# Fitting a minibinder to an actinomycete glutaredoxin

The site on this glutaredoxin family protein from Actinomycetes mixes exposed hydrophobic side chains with charges of both signs. A binder has to cover the greasy parts without cutting the charged groups off from water or a suitable partner. Here a helical minibinder of 94 residues takes on that problem.

Target sequence: MTTPRITLIGKPDCHLCDQARAVIERVCADTGESFTERNILEEPELLATYAEQIPVTLVDGKQHDYWRVDEQRLRKALARRGIFGKR

Starting binder: SPNVSREDIDILIYMAEMLLIILEMGIKDRKLIERVAKRFYEPQKSSGAHKDRKFAKYVRELKKIVENDGLSDEEFFSKIREVVKKIHKILLAQ

Folding the sequences together gives this model.
């Protein structure tokens, strides 16, 4: 079972989140990686942690970017070996 | 032109909307609101540019509200809501 390496922390009706998702989807299509999404409006601890930074992108559980996602930086981060088994 | 890009404006719109959402949800967490509000005026997270004189005025008002330890919680939340609505309206007009 493969855990998605990318997590997008966002909310509904969020233009910045839509832009970040488009970059993440393109990178995932090219690399074979996958991502999951979490909604700060449904999870109070996420809201308390990330309210001023949405959208937040995590790679392998670590904060990679906030507000924007740079495609090349994301590809570089994914090229590194993942802690949970994938290279 | 001032040091304000479209991307910086979109981030500021997000900040204003997040504050209004927190208040609409009834979240009475004064420290959370202060943390988000500080993004409008702290140098390391500010765009560094305020071309609109009304925007700059309301950001100064926001800062005064955040720094006023003498406000009750009810006064604090009410004043934040009102000034953030004005900031939001100005940002949307950009």
């Amino acid at each position: 079972m493969t855990t998605p390496r990318i997590t997008l922390i966002g909310k509904p009706d969020c233009h910045l989140c839509d832009q970040a998702r488009a970059v993440i989807e393109r990178v995932c299509a090219d690399t074979g990686e996958s991502f999951t999404e979490r909604n700060i409006l449904e999870e109070p601890e996420l809201l308390a942690t990330y309210a001023e930074q949405i959208p937040v992108t995590l790679v392998d559980g670590k904060q990679h970017d906030y507000w924007r996602v740079d495609e090349q930086r994301l590809r570089k981060a994914l090229a590194r070996r993942g802690i949970f088994g994938k290279r | 032109s001032p040091n304000v890009s479209r991307e910086d404006i979109d981030i500021l719109i997000y900040m204003a909307e997040m504050l209004l959402i927190i208040l609409e949800m009834g979240i009475k967490d004064r420290k959370l609101i202060e943390r988000v509000a500080k993004r409008f005026y702290e140098p390391q997270k500010s765009s560094g540019a305020h071309k609109d004189r009304k925007f700059a005025k309301y950001v100064r008002e926001l800062k005064k509200i955040v720094e006023n330890d003498g406000l009750s919680d009810e006064e604090f939340f009410s004043k934040i809501r009102e000034v953030v609505k004005k900031i939001h309206k100005i940002l949307l007009a950009q």

Every structure and every change in binding described here is computed, and none is measured. Each candidate is compared with the parent sequence, meaning the best design so far, and its substitutions carry forward only if it improves on that parent.

## The first helix and its neighbors

The first candidate combines Ile11Ser, Tyr14Ile and Val36Lys. Binder Ile11 starts against target Trp67, and Val36 against target Ala51 and Glu52. Binder Tyr14 touches target Lys11, Ala51, Glu52 and Ile54 and hydrogen bonds to the Ala51 backbone. Predicted affinity is far lower, and no reliable pose emerges. Lost hydrophobic cover and a charge at a packed position are both plausible causes.

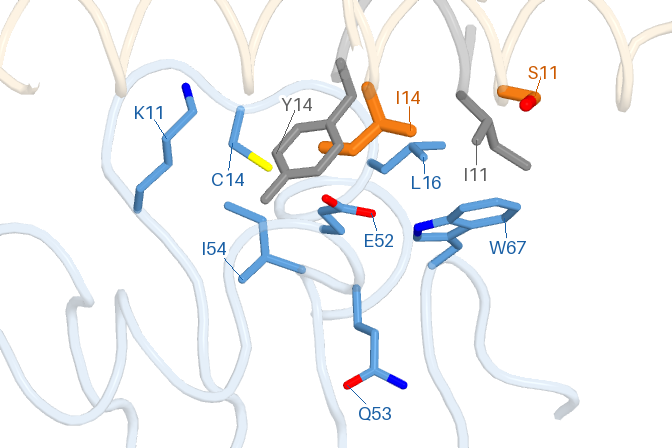
Tyr14Ile and Ile11Ser near target Lys11, Ile54 and Trp67, with old side chains gray, new ones orange and target residues blue. These views use one predicted model apiece and draw its polar contacts as dashes; the text follows the consensus of the predictions, so the two can differ.

Next come Met15Leu and Ile22Leu. Binder Met15 lies against target Glu52 and Trp67, while Ile22 only grazes target Ala51. The pair comes out far ahead in the prediction and becomes the parent sequence. Leu15 keeps just the Glu52 contact, Leu22 reaches target Leu47, and binder Met18 loses target Ile40. Leucine suits helices and is less flexible than methionine, which may help, but neither substitution is tested alone.

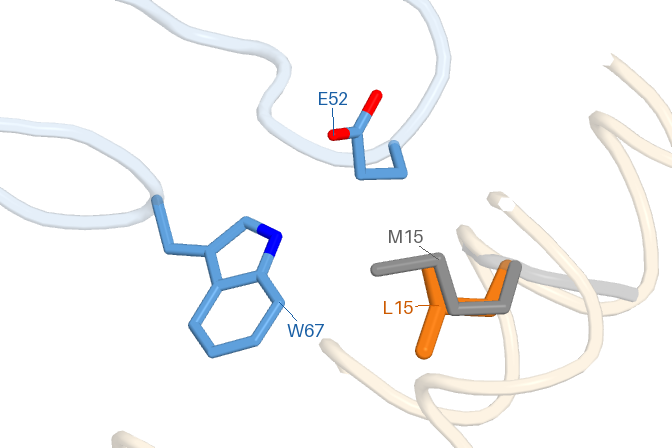
Met15Leu beside target Glu52 and Trp67.

Another candidate carries Tyr14Arg, Ile21Val and Ser46Gly. Tyr14 now touches target Lys11, Leu16, Glu52 and Ile54 and retains its hydrogen bond. Ile21 brushes target Lys11 and Leu41, and Ser46 has no lasting contact. The calculation strongly disfavors this set. Although binder Val21 and Met25 meet Leu41, Arg14 keeps only Leu16 and Ile54. A positive charge near target Lys11 may be costly, and glycine may weaken the second helix.

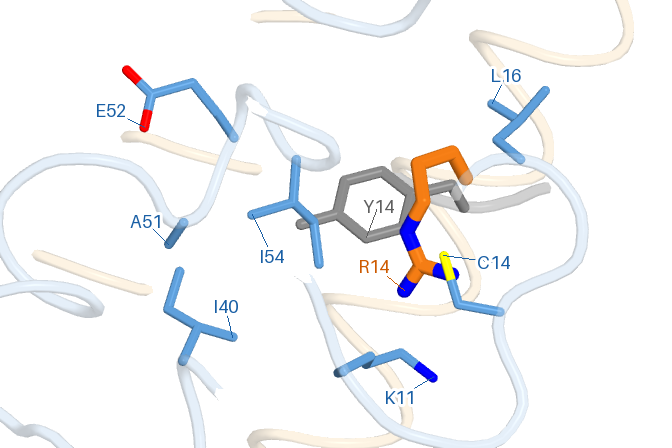
Tyr14Arg among target Lys11, Leu16, Glu52 and Ile54.

Tyr14Leu, Leu15Arg and Lys45Met replace that same tyrosine, the leucine against target Glu52, and a lysine without a steady partner. Predicted affinity is essentially unchanged, so the parent stays. Leu14 contacts target Cys14, Leu16 and Ile54, while Arg15 skims target Trp67. Binder Glu17 gains a salt bridge to target Lys11 and Met18 gains Ile54, perhaps offsetting the losses. The tyrosine thus appears replaceable.

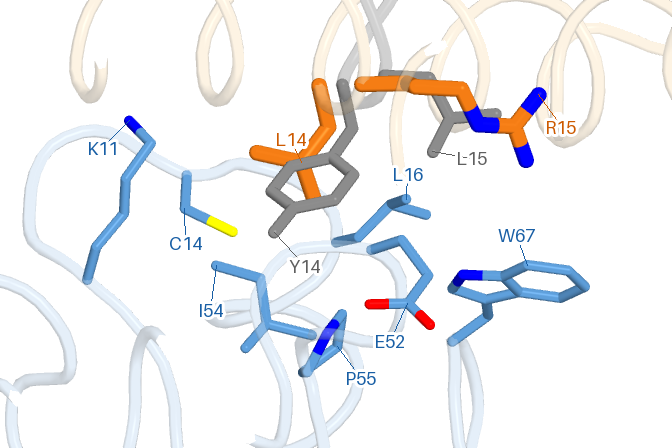
Tyr14Leu and Leu15Arg near target Cys14, Leu16, Ile54 and Trp67.

Tyr14Glu, Leu22Ile and Asp69Pro change the tyrosine again, along with the leucine on target Leu47 and a loop residue outside the interface. This candidate outperforms the parent in silico, and all three substitutions carry forward. Glu14 forms a salt bridge with target Lys11 and touches target Leu16. Ile22 makes only glancing contacts, while binder Ile21 settles against target Leu41. Charge pairing is a plausible contributor, and the return to Ile22 suggests that leucine is not required there.

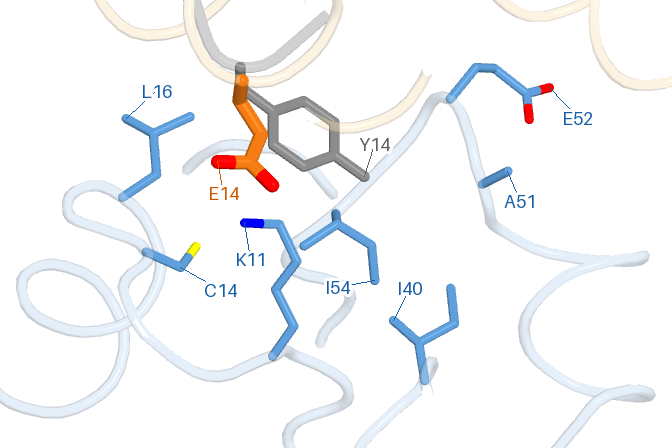
Tyr14Glu with target Lys11, Leu16 and Ile54.

## Around target Trp67 and Arg68

The next set is Ile11Leu, Leu32Val and Val36Lys. Binder Ile11 rests on target Leu16 and Trp67, Leu32 lightly touches target Leu47, Ala48 and Ala51, and Val36 covers Ala51 and Glu52. The candidate falls far behind in the prediction, with no trustworthy pose to inspect. Both candidates containing Lys36 behave this way, hinting that lysine fits poorly despite the nearby glutamate. However, both also replace Ile11.

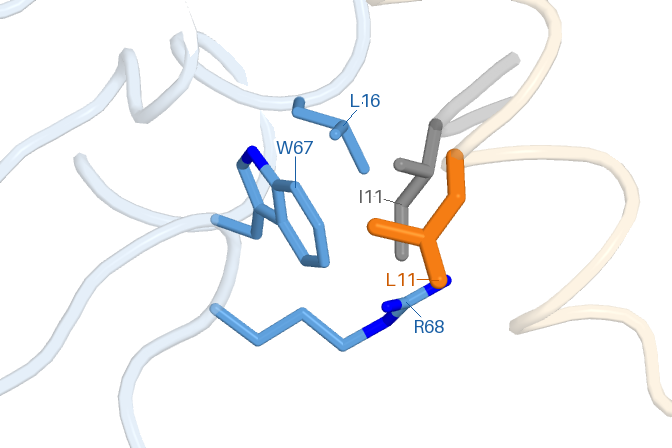
Ile11Leu near target Leu16, Trp67 and Arg68.

Ile11Met, Leu15Arg and Arg39Tyr alter that isoleucine, the leucine on target Glu52, and an arginine spanning target Glu52 and Trp67. Predicted affinity is lower. Met11 keeps both of isoleucine's partners, Tyr39 keeps only Trp67, and Arg15 adds hydrogen bonds to the target backbone at Glu52 and Ile54. Those bonds may not repay the cost of removing water from arginine, though the earlier Arg15 candidate holds level, so the other substitutions may matter more.

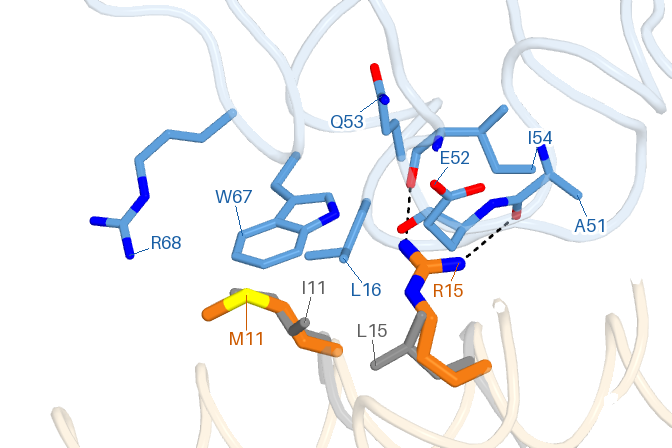
Leu15Arg and Ile11Met with target Leu16, Glu52, Ile54 and Trp67.

Glu7Phe and Ile22Phe come next. Binder Glu7 lies against target Arg68, with a salt bridge and a backbone hydrogen bond, while Ile22 just reaches target Leu47 and Ala51. The pair underperforms in silico. Phe7 contacts target Leu16, Trp67 and Arg68, and Phe22 covers Leu47 and Ala51 as binder Met18 loses Leu47. The added hydrophobic contact probably fails to make up for the lost charge pair.

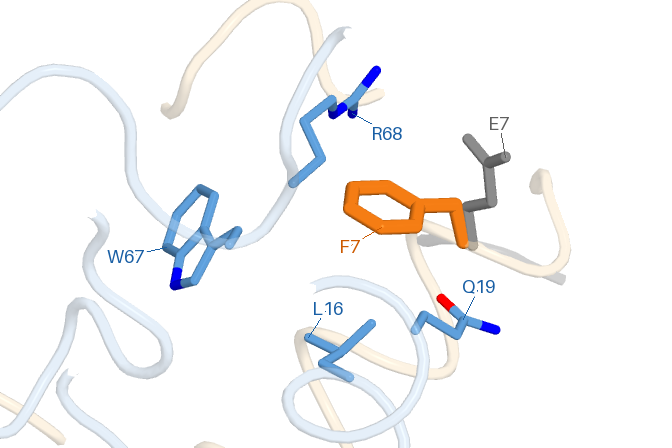
Glu7Phe beside target Leu16, Trp67 and Arg68.

## The target's Lys11 and Glu52 loops

Ile11Met, Glu14Asp and Ile21His all lie on the binder's first helix. In the parent, Ile11 covers target Leu16 and Trp67, Glu14 pairs with target Lys11, and Ile21 touches target Lys11 and Leu41. Predicted affinity drops sharply. Met11 loses Trp67 and His21 keeps only Leu41. Asp14 trades the salt bridge for contacts with target Cys14 and His15, hydrogen bonding to His15 and to the backbone there and at Leu16. Binder Asp10 also moves from Leu16 to His15, and Leu15 leaves target Glu52, suggesting an unhelpful shift of the helix.

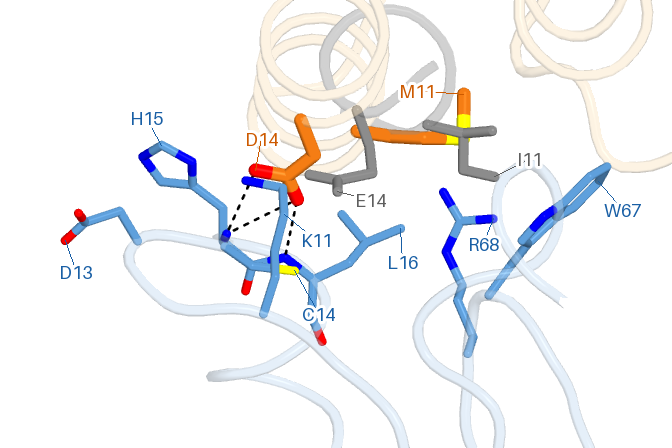
Glu14Asp and Ile11Met near target Lys11, Cys14, His15 and Leu16.

On the second helix, Leu32Phe, Arg35Phe and Val36Leu arrive together. Leu32 is a marginal contact, Val36 sits on target Ala51 and Glu52, and Arg35 forms a salt bridge to Glu52 plus hydrogen bonds to the target backbone at Ala48 and Thr49. This trio is heavily disfavored by the calculation. Phe32 meets Ala51, Phe35 meets Glu52, Leu36 touches both, and binder Arg39 gains a bridge to Glu52. Losing Arg35's polar network is a likely cause, although crowding could contribute.

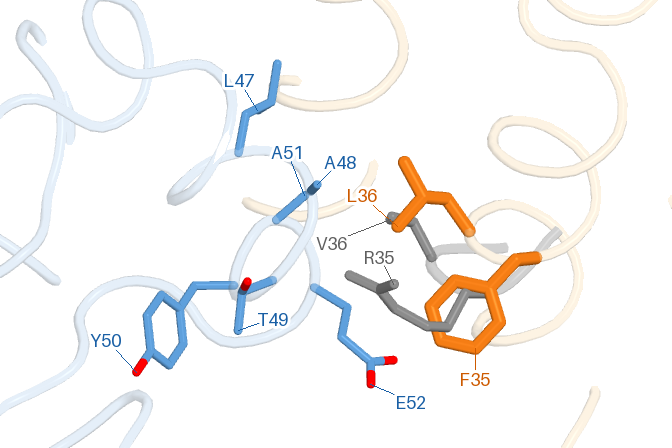
Arg35Phe and Val36Leu along target Ala48, Thr49, Ala51 and Glu52.

Ile11Thr, Glu14Trp and Glu17Ile replace the isoleucine on target Leu16 and Trp67, the glutamate paired with target Lys11, and another that grazes target Lys11 and Asp13. The candidate underperforms by a wide margin in silico, and its placement is too uncertain for reading contacts. Removing both acids near the lysine while making binder position 11 smaller and more polar could explain this.

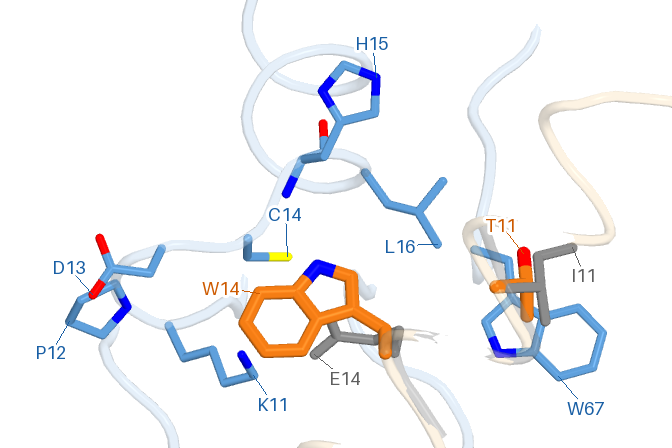
Glu14Trp and Ile11Thr laid onto the parent's pose, near target Lys11, Leu16 and Trp67.

## The second helix and the interface rim

Ala49Leu, His50Tyr and Pro69Asp affect binder loop residues with no persistent target contact. The prediction is about level, and the parent is retained. The new residues make no steady contact either. Since this restores Asp69, proline seems unlikely to be the main source of the earlier gain.

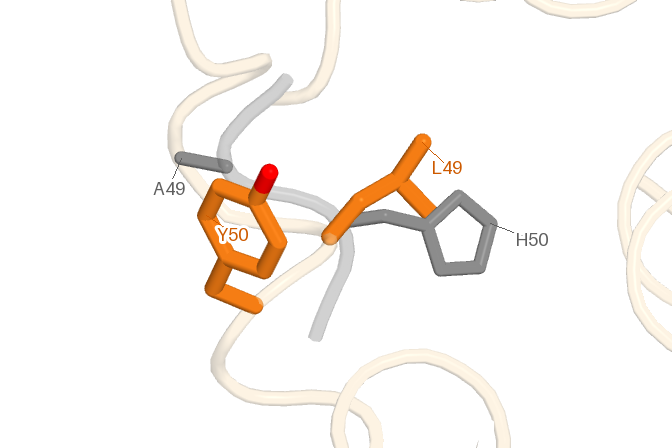
Ala49Leu and His50Tyr, with no target residue close enough to draw.

With Leu15Met, Val36Ile and Gln44Leu, the outgoing leucine touches target Glu52, the valine touches target Ala51 and Glu52, and the glutamine has no regular partner. This candidate comes out behind in the prediction. Met15 switches to target Trp67 and Ile36 keeps only Ala51. Binder Glu14 and Met18 gain contacts elsewhere, but some packing against target Leu16, Leu47 and Arg68 is lost. Taken with the earlier Met15Leu result, this suggests a preference for leucine at position 15.

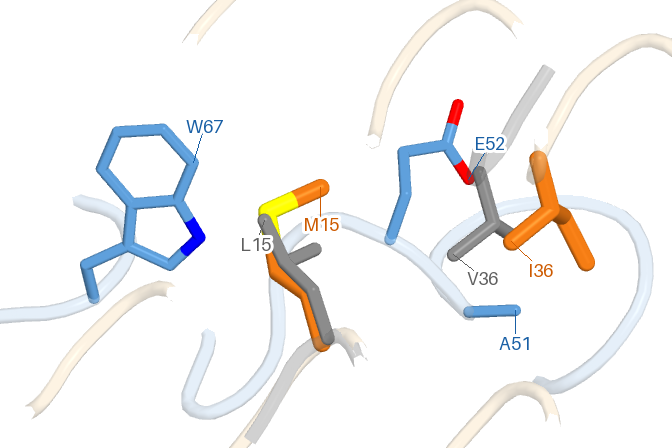
Val36Ile and Leu15Met with target Ala51, Glu52 and Trp67.

Arg39Ala, Lys45Val and Ile80Val remove the arginine lying across target Glu52 and Trp67 and change two residues without stable contacts. Predicted affinity hardly moves, and the parent stands. Ala39 no longer reaches the target, while Val45 meets Trp67. Either Arg39 contributes little or the valine compensates.

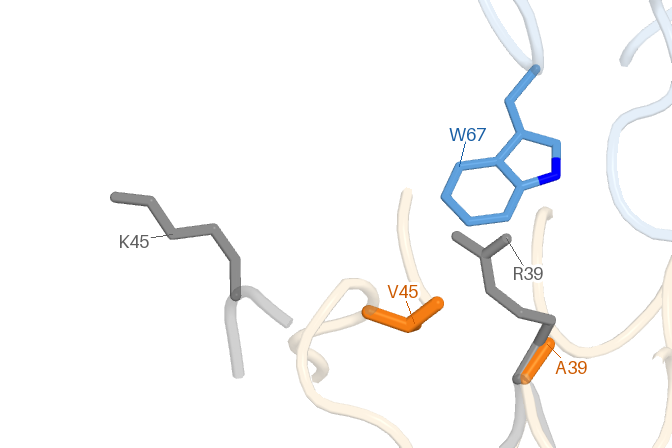
Lys45Val and Arg39Ala near target Trp67, with the old binder laid onto the new pose.

Glu14Thr, Val36Ile and Pro43Ala change the acid touching target Lys11 and Leu16, the valine on target Ala51 and Glu52, and a proline with no steady partner. The calculation favors this candidate, which becomes the parent sequence. Thr14 contacts target Ile54 while binder Glu17 takes over the Lys11 salt bridge. Ile36 keeps both of valine's partners, and Ala43 brushes target Trp67. Removing proline may steady the helix. Ile36 also occurs in a disfavored candidate, so its own effect is unclear.

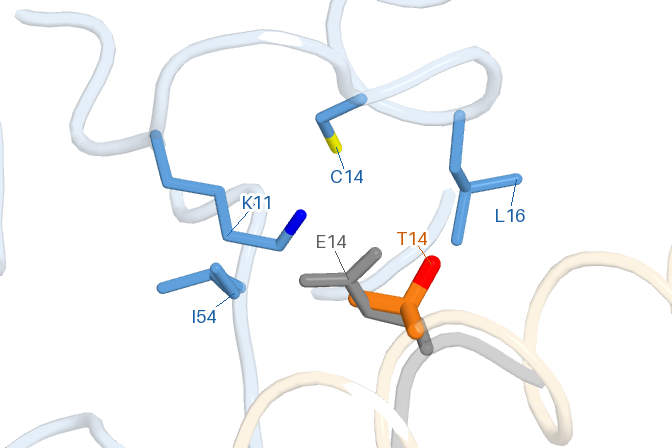
Glu14Thr among target Lys11, Cys14, Leu16 and Ile54.

Ile11His, Glu17Leu and Ala43Trp then replace the isoleucine on target Leu16 and Trp67, the new partner of target Lys11, and the alanine near Trp67. Predicted affinity is much lower. His11 keeps both neighbors and Trp43 leans on Trp67, but Leu17 cannot form the salt bridge. Binder Glu7 loses its packing and Asp8 its salt bridge with target Arg68, and Met18 loses target Ile40. The lost charge pairs probably outweigh the added aromatic contact.

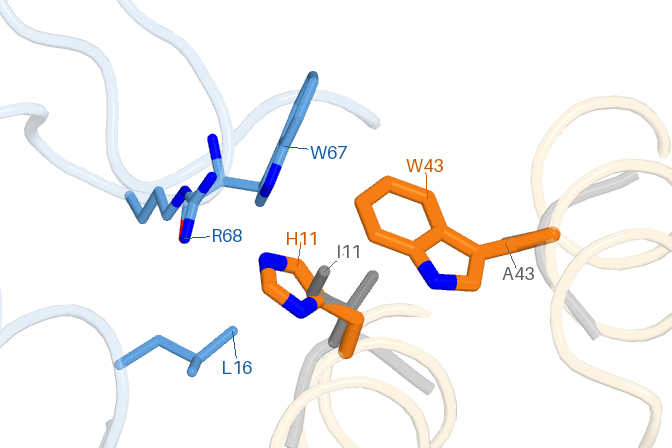
Ile11His and Ala43Trp near target Leu16, Trp67 and Arg68.

## The whole interface

The best design overall carries Tyr14Thr, Met15Leu, Val36Ile, Pro43Ala and Asp69Pro relative to the start, and its predicted affinity is far higher.

Final binder: SPNVSREDIDILITLAEMLLIILEMGIKDRKLIERIAKRFYEAQKSSGAHKDRKFAKYVRELKKIVENPGLSDEEFFSKIREVVKKIHKILLAQ

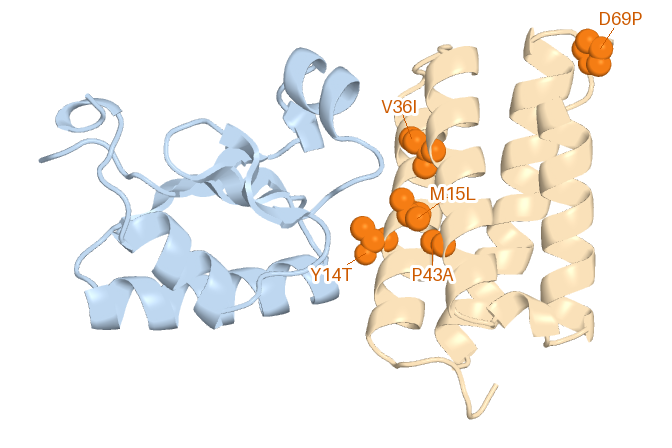
The final complex, with the target pale blue, the binder pale orange and side chains that differ from the start as orange spheres.

The predictions favor a hydrophobic center of moderately sized side chains, although grouped substitutions make each preference an inference. Binder Ile11 covers target Leu16 and Trp67, Leu15 lies along target Glu52, and valine or isoleucine at 36 fits against target Ala51. Binder Met18, which is never varied, joins Ile21 and Ile22 over target Ile40, Leu41 and Leu47. Position 14 needs no aromatic ring, and accepts glutamate, threonine or leucine in designs where an acid pairs with target Lys11.

Around that center, the predictions favor matched charges: binder Glu7 and Asp8 for target Arg68, a glutamate at 14 or 17 for target Lys11, and Arg35 for target Glu52 and the nearby backbone. They disfavor combinations that replace Ile11, put arginine at 14 or lysine at 36, or trade those salt bridges for hydrophobic bulk.